The target was ferrous iron transport protein A from Oscillatoriales.

Target sequence: MNTNTYLRNLAVGCRGRVVGYEMVSGGYTGRLISMGLTPGTEFTLTRHMPLGGCVEIEVQGCNLSLRKHEADALCIEEVDEESTDIEFYN

Starting antibody Fv, with each chain numbered sequentially: VH: QVQLVQSGAEVKKPGSSVKVSCKASGGTIRKMSISWVRQAPGQGLEWMGWIRAKFGRANYAQKFQGRVIITADESSNTAYMELNSLKSEDTAVYYCAKMPLVRGSDPDGISIRLIGIWGQGTMVTVSS VL: DIVLTQTPLSLPVSLGDQASISCRSSQSLLLSDGDSNLHWYLQKPGQSPKLLIYKASNRASGVPDRFSGSGSGTDFTLKISRVEAEDLGVYFCSQYLSVRSITFGAGTKLELK

This is the structural model for those sequences.
Amino acid sequence: MNTNTYLRNLAVGCRGRVVGYEMVSGGYTGRLISMGLTPGTEFTLTRHMPLGGCVEIEVQGCNLSLRKHEADALCIEEVDEESTDIEFYN
Amino acid sequence: QVQLVQSGAEVKKPGSSVKVSCKASGGTIRKMSISWVRQAPGQGLEWMGWIRAKFGRANYAQKFQGRVIITADESSNTAYMELNSLKSEDTAVYYCAKMPLVRGSDPDGISIRLIGIWGQGTMVTVSS
Amino acid sequence: DIVLTQTPLSLPVSLGDQASISCRSSQSLLLSDGDSNLHWYLQKPGQSPKLLIYKASNRASGVPDRFSGSGSGTDFTLKISRVEAEDLGVYFCSQYLSVRSITFGAGTKLELK
Repeated sequence: MNTNTYLRNLAVGCRGRVVGYEMVSGGYTGRLISMGLTPGTEFTLTRHMPLGGCVEIEVQGCNLSLRKHEADALCIEEVDEESTDIEFYN
Repeated sequence: QVQLVQSGAEVKKPGSSVKVSCKASGGTIRKMSISWVRQAPGQGLEWMGWIRAKFGRANYAQKFQGRVIITADESSNTAYMELNSLKSEDTAVYYCAKMPLVRGSDPDGISIRLIGIWGQGTMVTVSS
Repeated sequence: DIVLTQTPLSLPVSLGDQASISCRSSQSLLLSDGDSNLHWYLQKPGQSPKLLIYKASNRASGVPDRFSGSGSGTDFTLKISRVEAEDLGVYFCSQYLSVRSITFGAGTKLELK
């Protein structure tokens, strides 16, 4: 079990799963639930929007746009571990 | 040290298909994302698509949607790009490249992707 | 799609000159953490492209310190403080904003006068 992670920590193309909601940001839980983002829901992060800190995710073929405060209220886990090795100039 | 070694040059007729291979060494393709980029003679770089081998799902540039198939085979540690309905405009060097994640440095940091190590390229010539 | 516009397209130099290459993005590449999603590659003659700079200003390991990147948002610059023969080739800027959009600038050819 990894430590808590948020959408801001995922790179474009990473897959994640909803595990819960940030307790101190509880004002957004109802909205996240109404959007279908409940524990166990899997998604793909598809875009980091340049302005406003919004993110776009794909859930079951549908695109959802989350504002920064909504995205920060969603606790997730990564469903994949990718290589982080960067090839160097030589 | 990760290396990507591509299949050899091909000469094709218009209307045919080509399938280029990209074999990884120094790492397991299951842990990689592989991008395909082409470069027509004397021209710039054009991104075609990428695949996360673990999930088998490819993402395609809109220009190539419907014409390109990107796949990966974990048992041979190899990614593939197949381009269908070839035209003379498809004459180019085709590259595969690994796309590493760059993690944010703190809990608030944004992780990104970039294109890292590239294969040596595969020349595909389409001529009548 | 995000368009990356490089200037100049050709940059003739003498060895030892300072060189400066510009990349302008049609949309901001600024991320909410203050970094910019803009990267630089060098393609030497007859070779595959190689990463030089990532996130606008970070040199990849092994890249000489005569290379520096700067800029944020929409306007970016790659500088070479003293051009060496091994620096000749075509320089590309690149961005990766979404799963369906990776774009490159048209390239800047650094060549001898």

All structures and changes in binding described here were predicted by computation, and none was measured.

The first variant, light-chain S98R, was predicted to be damaging. The original serine lay against target R47, and with arginine in its place the antibody could not be positioned reliably on the target. Repulsion between neighbouring positive charges was a plausible cause, although there were no dependable new contacts to confirm it. The starting antibody remained the working design.

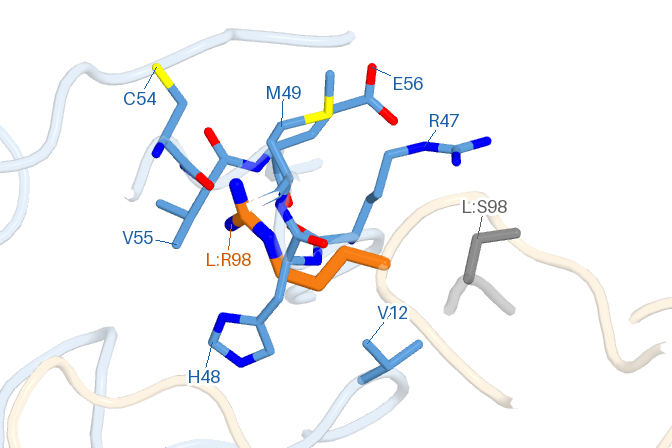
Light-chain S98R overlaid on the earlier design's pose near target R47, H48 and E56, with the old side chain gray, the new one orange and target residues blue. In every panel, a dashed line is a polar contact in that particular model; the text goes by what most predictions agree on, which may be fewer bonds.

Heavy-chain R103N was also predicted to be damaging. In CDR-H3, the arginine had formed a salt bridge with target E78 and rested against target T84. Asparagine is shorter and uncharged, so it probably could replace neither the reach nor the charge pairing. The variant yielded no trustworthy model of the complex and was discarded.

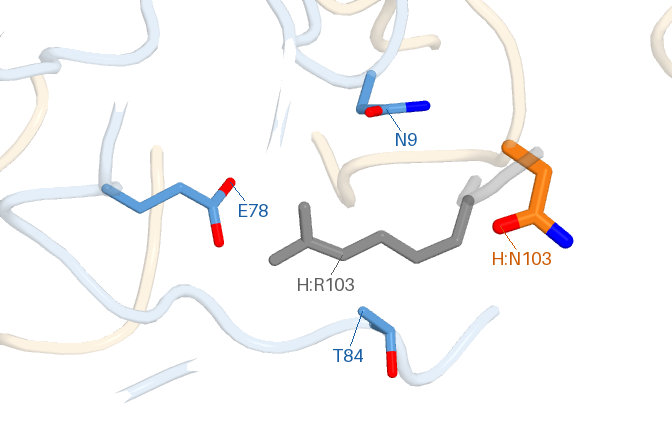
Heavy-chain R103N overlaid on the earlier design's pose, with target N9, E78 and T84.

For heavy-chain V102W+S111L, the predicted effect was damaging. Within CDR-H3, V102 had packed against target I86, while S111 had touched target A11 and hydrogen-bonded to the backbone of target N9. Both replacements added bulk, and leucine removed a hydroxyl, suggesting crowding or a lost polar anchor. The binding arrangement became uncertain, however, and neither mutation could be blamed alone. Both were dropped.

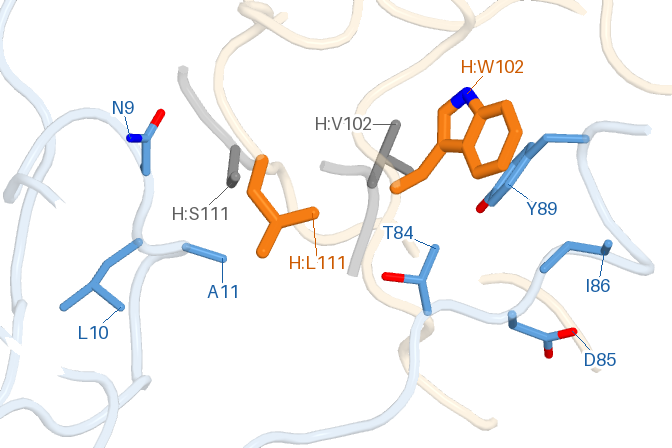
Heavy-chain V102W+S111L, with target residues including N9, A11 and I86.

Heavy-chain K98R was predicted to be damaging despite preserving the positive charge. This lysine at the base of CDR-H3 had hydrogen-bonded to target S83 and the backbone of target D85, and formed a salt bridge with target E87. No reliable placement emerged with arginine, whose broad, flat guanidinium group may have fitted poorly where the compact amine had sat. Lysine was retained.

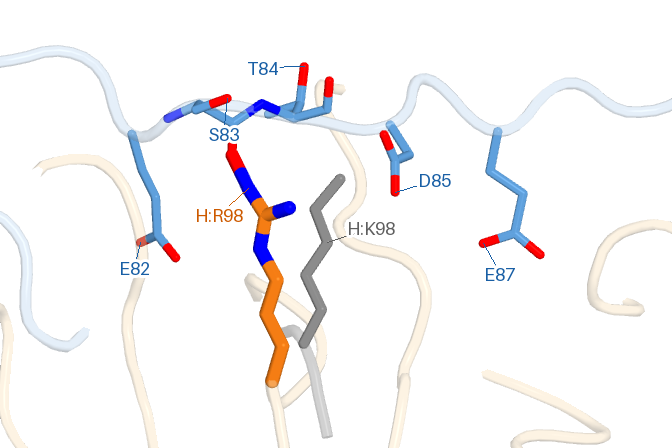
Heavy-chain K98R, with target E82, S83, T84, D85 and E87.

Light-chain S32T was predicted to be tolerated, with essentially no change. The CDR-L1 serine only grazed target G53, and threonine made similarly faint contact with target G52, G53 and K68. An extra methyl group at this edge of the interface apparently had little to gain or disturb, and the working design stayed as it was.

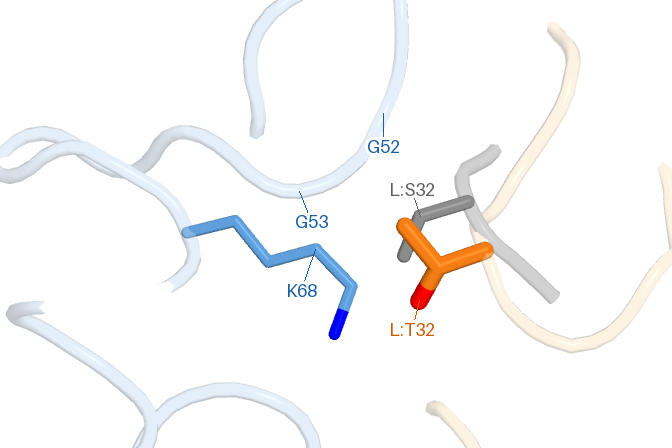
Light-chain S32T beside target G52, G53 and K68.

Heavy-chain P100L was predicted to be advantageous. The CDR-H3 proline had packed against target I86, whereas leucine lay against target D85 and F88. Its neighbours shifted too. Heavy-chain K98 exchanged its salt bridge with target E87 for one with D85, and heavy-chain L101 moved its backbone hydrogen bonding from target S83 to D85 while losing contact with target C14. Removing the proline ring may have freed the loop to align better with the target's C-terminal segment. The mutation entered the working design.

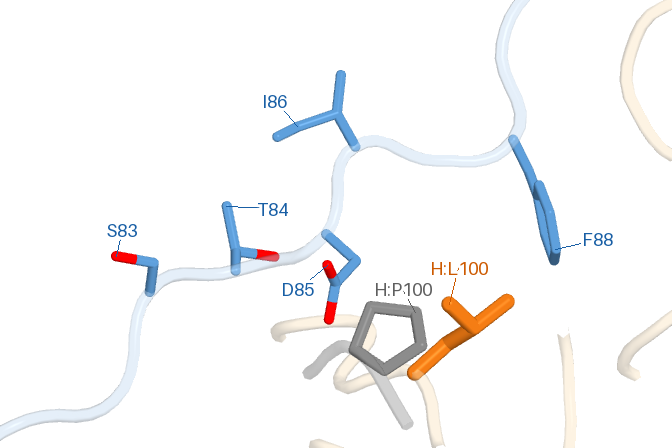
Heavy-chain P100L, with target S83, T84, D85, I86 and F88.

Heavy-chain I110T was predicted to be strongly advantageous. Threonine kept the isoleucine's packing against target H48 and added a hydrogen bond to the backbone of target R8. A smaller branched side chain bearing a hydroxyl probably suited this polar backbone better than a purely hydrophobic one. Elsewhere, heavy-chain R52 gained a hydrogen bond to the backbone of target G13, light-chain Q27 packed against target P50, and light-chain S28 hydrogen-bonded to that proline's backbone. I110T was carried forward.

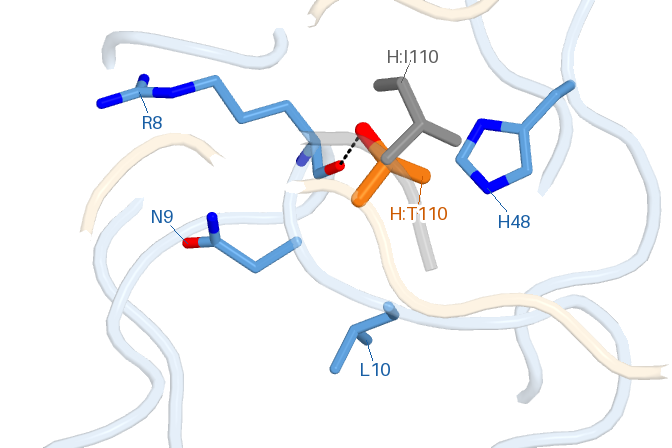
Heavy-chain I110T among target R8, N9, L10 and H48.

The combination of heavy-chain F55Y + light-chain L30R was predicted to be tolerated, without benefit. In CDR-H2, tyrosine preserved the ring's packing against target R15 and D80 and added a hydrogen bond to D80. In CDR-L1, leucine had brushed target M49, P50 and G52, while arginine brushed only P50. Losses elsewhere may have offset the new bond, including heavy-chain K54 packing against target D80 and the bond from light-chain S28 to target P50. Neither mutation was kept.

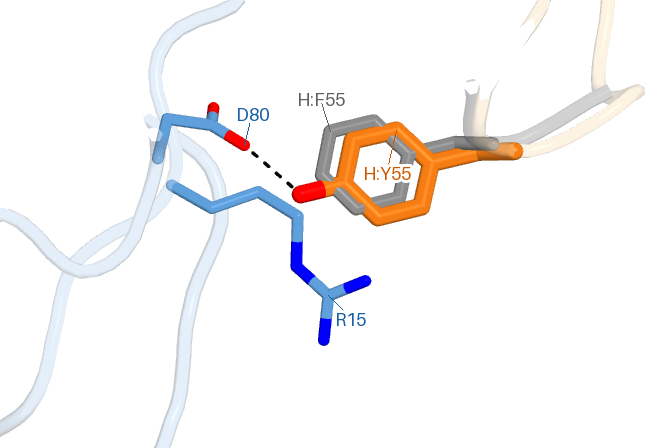
Heavy-chain F55Y beside target R15 and D80.

Heavy-chain F55D+D108Y was likewise predicted to be tolerated. Aspartate at position 55 gave up the packing against target R15 and D80, retaining only a glancing contact with R15. Tyrosine at position 108 lost the salt bridge to target R8 and scarcely reached target N9. Meanwhile, heavy-chain V102 gained packing against target I86, and heavy-chain R57 settled against target R15 despite their like charges. The contacts did not clearly explain why the losses cost so little. The working design was unchanged.

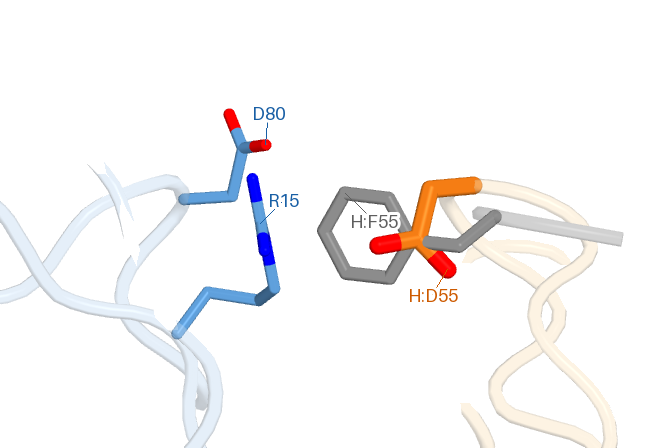
Heavy-chain F55D beside target R15 and D80.

The prediction for heavy-chain S33N was that it would be tolerated. In the working design, this CDR-H1 serine made only marginal contact with target E82, and the longer asparagine formed a hydrogen bond to it. A hydrogen bond between heavy-chain Q1 and target E87 disappeared. With no net gain apparent from the exchange, serine was retained.

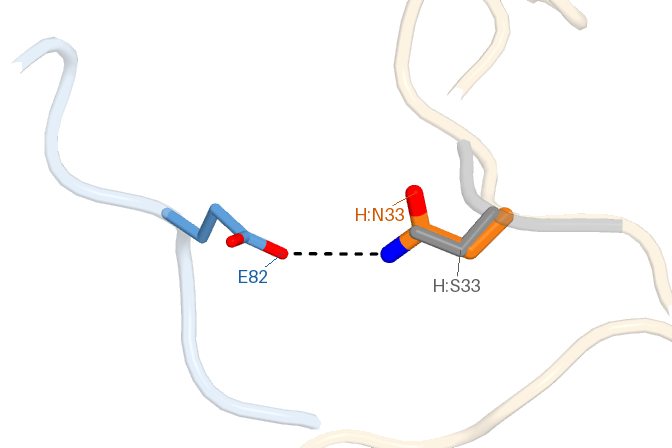
Heavy-chain S33N next to target E82.

Heavy-chain G109S + light-chain I102Y was predicted to be advantageous. Heavy-chain position 109 made a backbone hydrogen bond to target N9 as either glycine or serine, and neither residue at light-chain position 102, in CDR-L3, contacted the target consistently. Heavy-chain V102 gained packing against target I86, while heavy-chain Q1 lost its bond to target E87. The direct contacts did not explain the improvement, which may have arisen through loop shape or stiffness. Both mutations joined the working design.

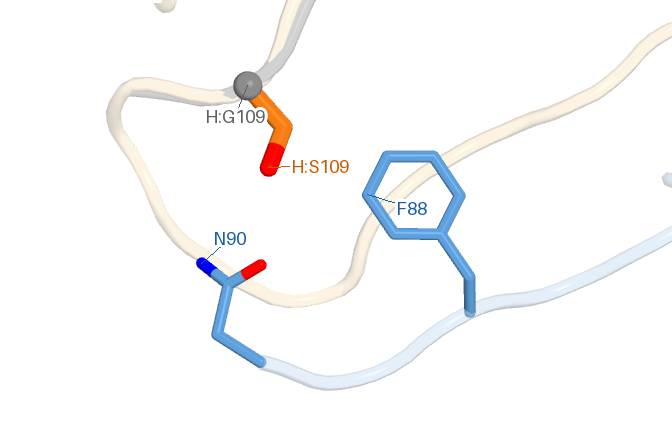
Heavy-chain G109S near target F88 and N90.

Together, heavy-chain L100I + light-chain L97Y were predicted to be damaging. Isoleucine still packed against target D85, and the CDR-L3 tyrosine kept the backbone hydrogen bond with target H48 while adding packing against target R47 and M49. However, heavy-chain V102 lost contact with target I86, and light-chain L31 lost contact with target H48. Altered branching or the larger ring may have displaced these neighbours, but the effects were not separated. The pair was rejected.

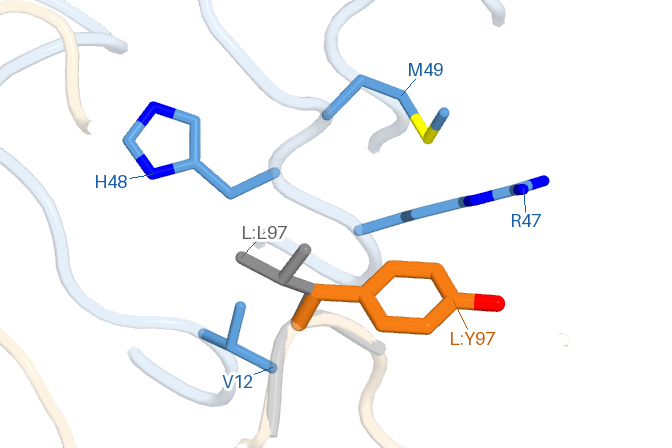
Light-chain L97Y, with target V12, R47, H48 and M49.

The reversion heavy-chain S109G was predicted to be damaging. The backbone hydrogen bond to target N9 persisted, and heavy-chain L101 even gained one to target T84, so the contacts offered no explanation. Because light-chain Y102 remained in place, this variant showed that the serine itself mattered in this background, perhaps because glycine left CDR-H3 too flexible. Serine stayed in the working design.

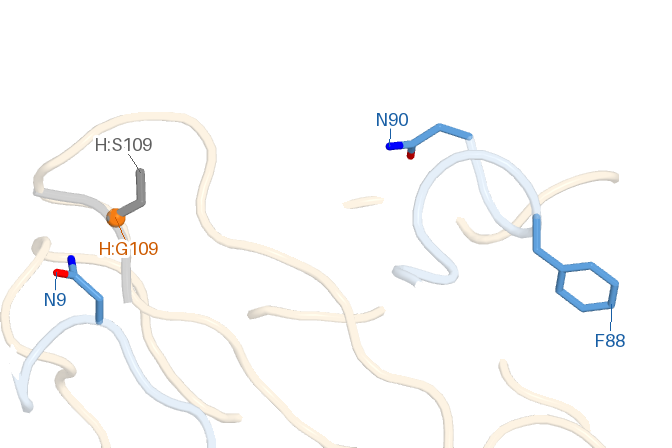
Heavy-chain S109G near target N9, F88 and N90.

Heavy-chain S111N was predicted to be tolerated, leaving modelled binding about the same. Like serine, asparagine hydrogen-bonded to the backbone of target N9 through both its main chain and its side chain, and packed against target A11. Either small polar residue seemed able to fill the role, and the mutation was not adopted.

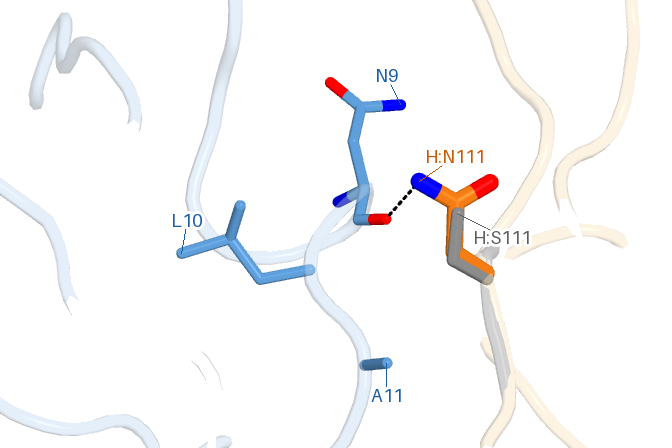
Heavy-chain S111N alongside target N9, L10 and A11.

A damaging effect was predicted for heavy-chain L101R. Leucine had packed against target E82, whereas arginine packed against target A11 and T84 and formed salt bridges with target E78 and E82. Backbone bonding to target D85 and I86 survived. Nearby, heavy-chain R103 gained a salt bridge with target E81 but lost its bond to the backbone of target E82, and heavy-chain R52 lost its bond to target G13. The new charge pairs may not have repaid the cost of burying another arginine among acids that already had partners. Leucine was kept.

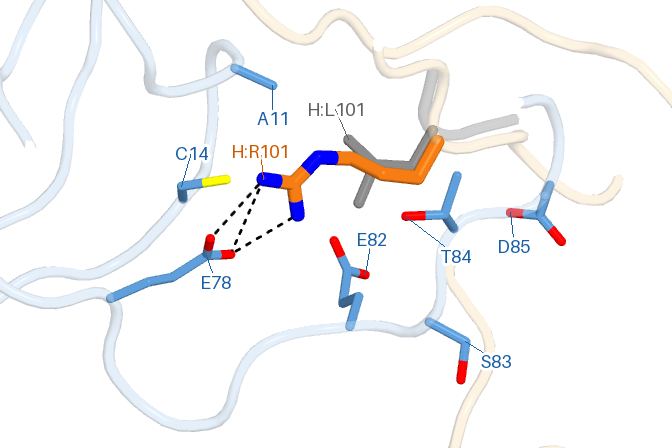
Heavy-chain L101R, with target residues including A11, E78, E82, T84 and D85.

Heavy-chain D108E + light-chain Y96Q was predicted to be tolerated, with no appreciable change. Glutamate maintained the salt bridge to target R8, and glutamine lay against target V12 as the CDR-L3 tyrosine had. These contacts apparently accommodated a longer acid and a nonaromatic side chain, at least in combination. Neither mutation was carried forward.

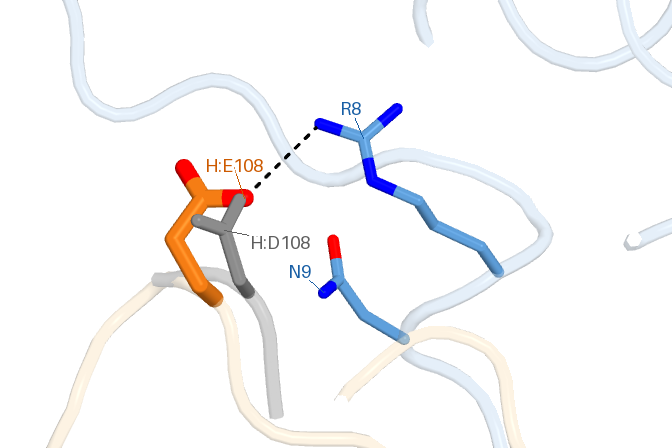
Heavy-chain D108E beside target R8 and N9.

Heavy-chain D106T + light-chain S98E was predicted to be advantageous. The CDR-H3 aspartate had skimmed target N90, and threonine only skimmed target N9 and N90, but neighbouring heavy-chain S105 gained a hydrogen bond to the backbone of target F88, and the backbone of heavy-chain P107 gained one to target R8. Light-chain S28 also packed against target P50, while heavy-chain R52 lost its bond to target G13. Like the serine before it, light-chain E98 rested against target R47. Favourable charge pairing there would fit the earlier result with arginine, although no salt bridge appeared and neither mutation was tested alone. Both were kept.

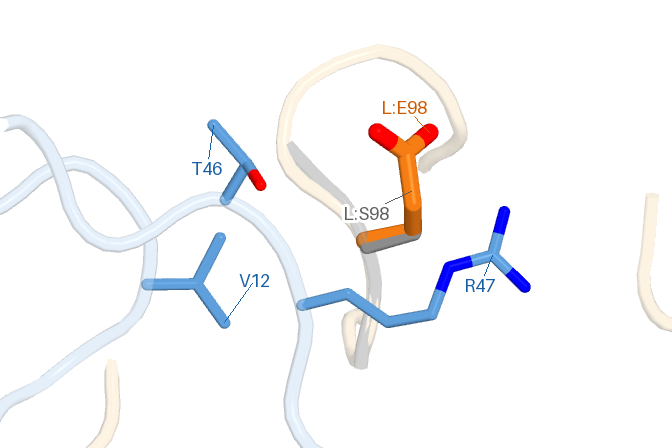
Light-chain S98E, with target V12, T46 and R47.

The best design overall carried heavy-chain P100L+D106T+G109S+I110T and light-chain S98E+I102Y. It was predicted to bind far better than the starting antibody, and its interface was modelled with confidence.

Final sequence: VH: QVQLVQSGAEVKKPGSSVKVSCKASGGTIRKMSISWVRQAPGQGLEWMGWIRAKFGRANYAQKFQGRVIITADESSNTAYMELNSLKSEDTAVYYCAKMLLVRGSTPDSTSIRLIGIWGQGTMVTVSS VL: DIVLTQTPLSLPVSLGDQASISCRSSQSLLLSDGDSNLHWYLQKPGQSPKLLIYKASNRASGVPDRFSGSGSGTDFTLKISRVEAEDLGVYFCSQYLEVRSYTFGAGTKLELK

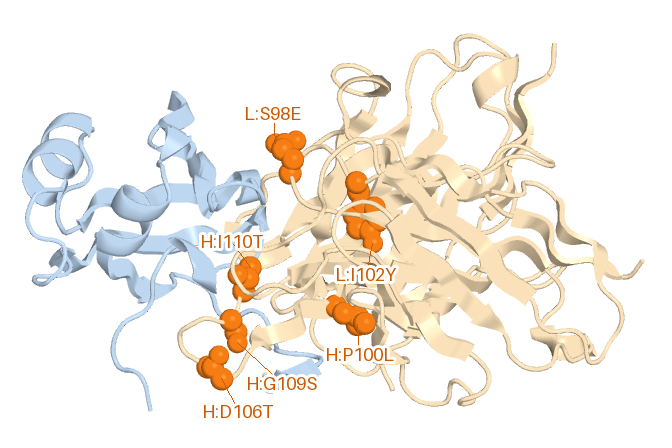
The whole final complex, with the target pale blue, the antibody pale orange and side chains that differ from the start shown as orange spheres.

Overall, the predictions favoured a heavy-chain CDR-H3 that hydrogen-bonded to the target's backbone along both D85 to F88 and R8 to N9. Along the first stretch, they favoured leucine over proline at heavy-chain position 100, with hydrophobic L101 and V102 flanked by K98 and R103, which paired with target D85 and E78. Along the second, they favoured small polar heavy-chain residues: serine at 109, serine or asparagine at 111, and above all threonine at 110.

Around this loop, heavy-chain R30, R52, K54 and R113 met the acidic target segment D80 to E82, although these positions were never varied. Light-chain L97 and V99 bonded to the backbone of target H48 and T46. Light-chain E98, beside target R47, was favoured together with heavy-chain T106, and light-chain Y102 together with heavy-chain S109. Heavy-chain positions 33, 55 and 108 and light-chain positions 30, 32 and 96 accepted the changes tried without gain.

The predictions disfavoured arginine at light-chain 98 or heavy-chain 98 and 101, asparagine at heavy-chain 103, and glycine at heavy-chain 109. They also disfavoured the bulky heavy-chain pair V102W+S111L and the combination heavy-chain L100I + light-chain L97Y. Added salt bridges or packing did not ensure an improvement, and predicted binding benefited most from modest side chains that appeared to let CDR-H3 settle against the target's backbone.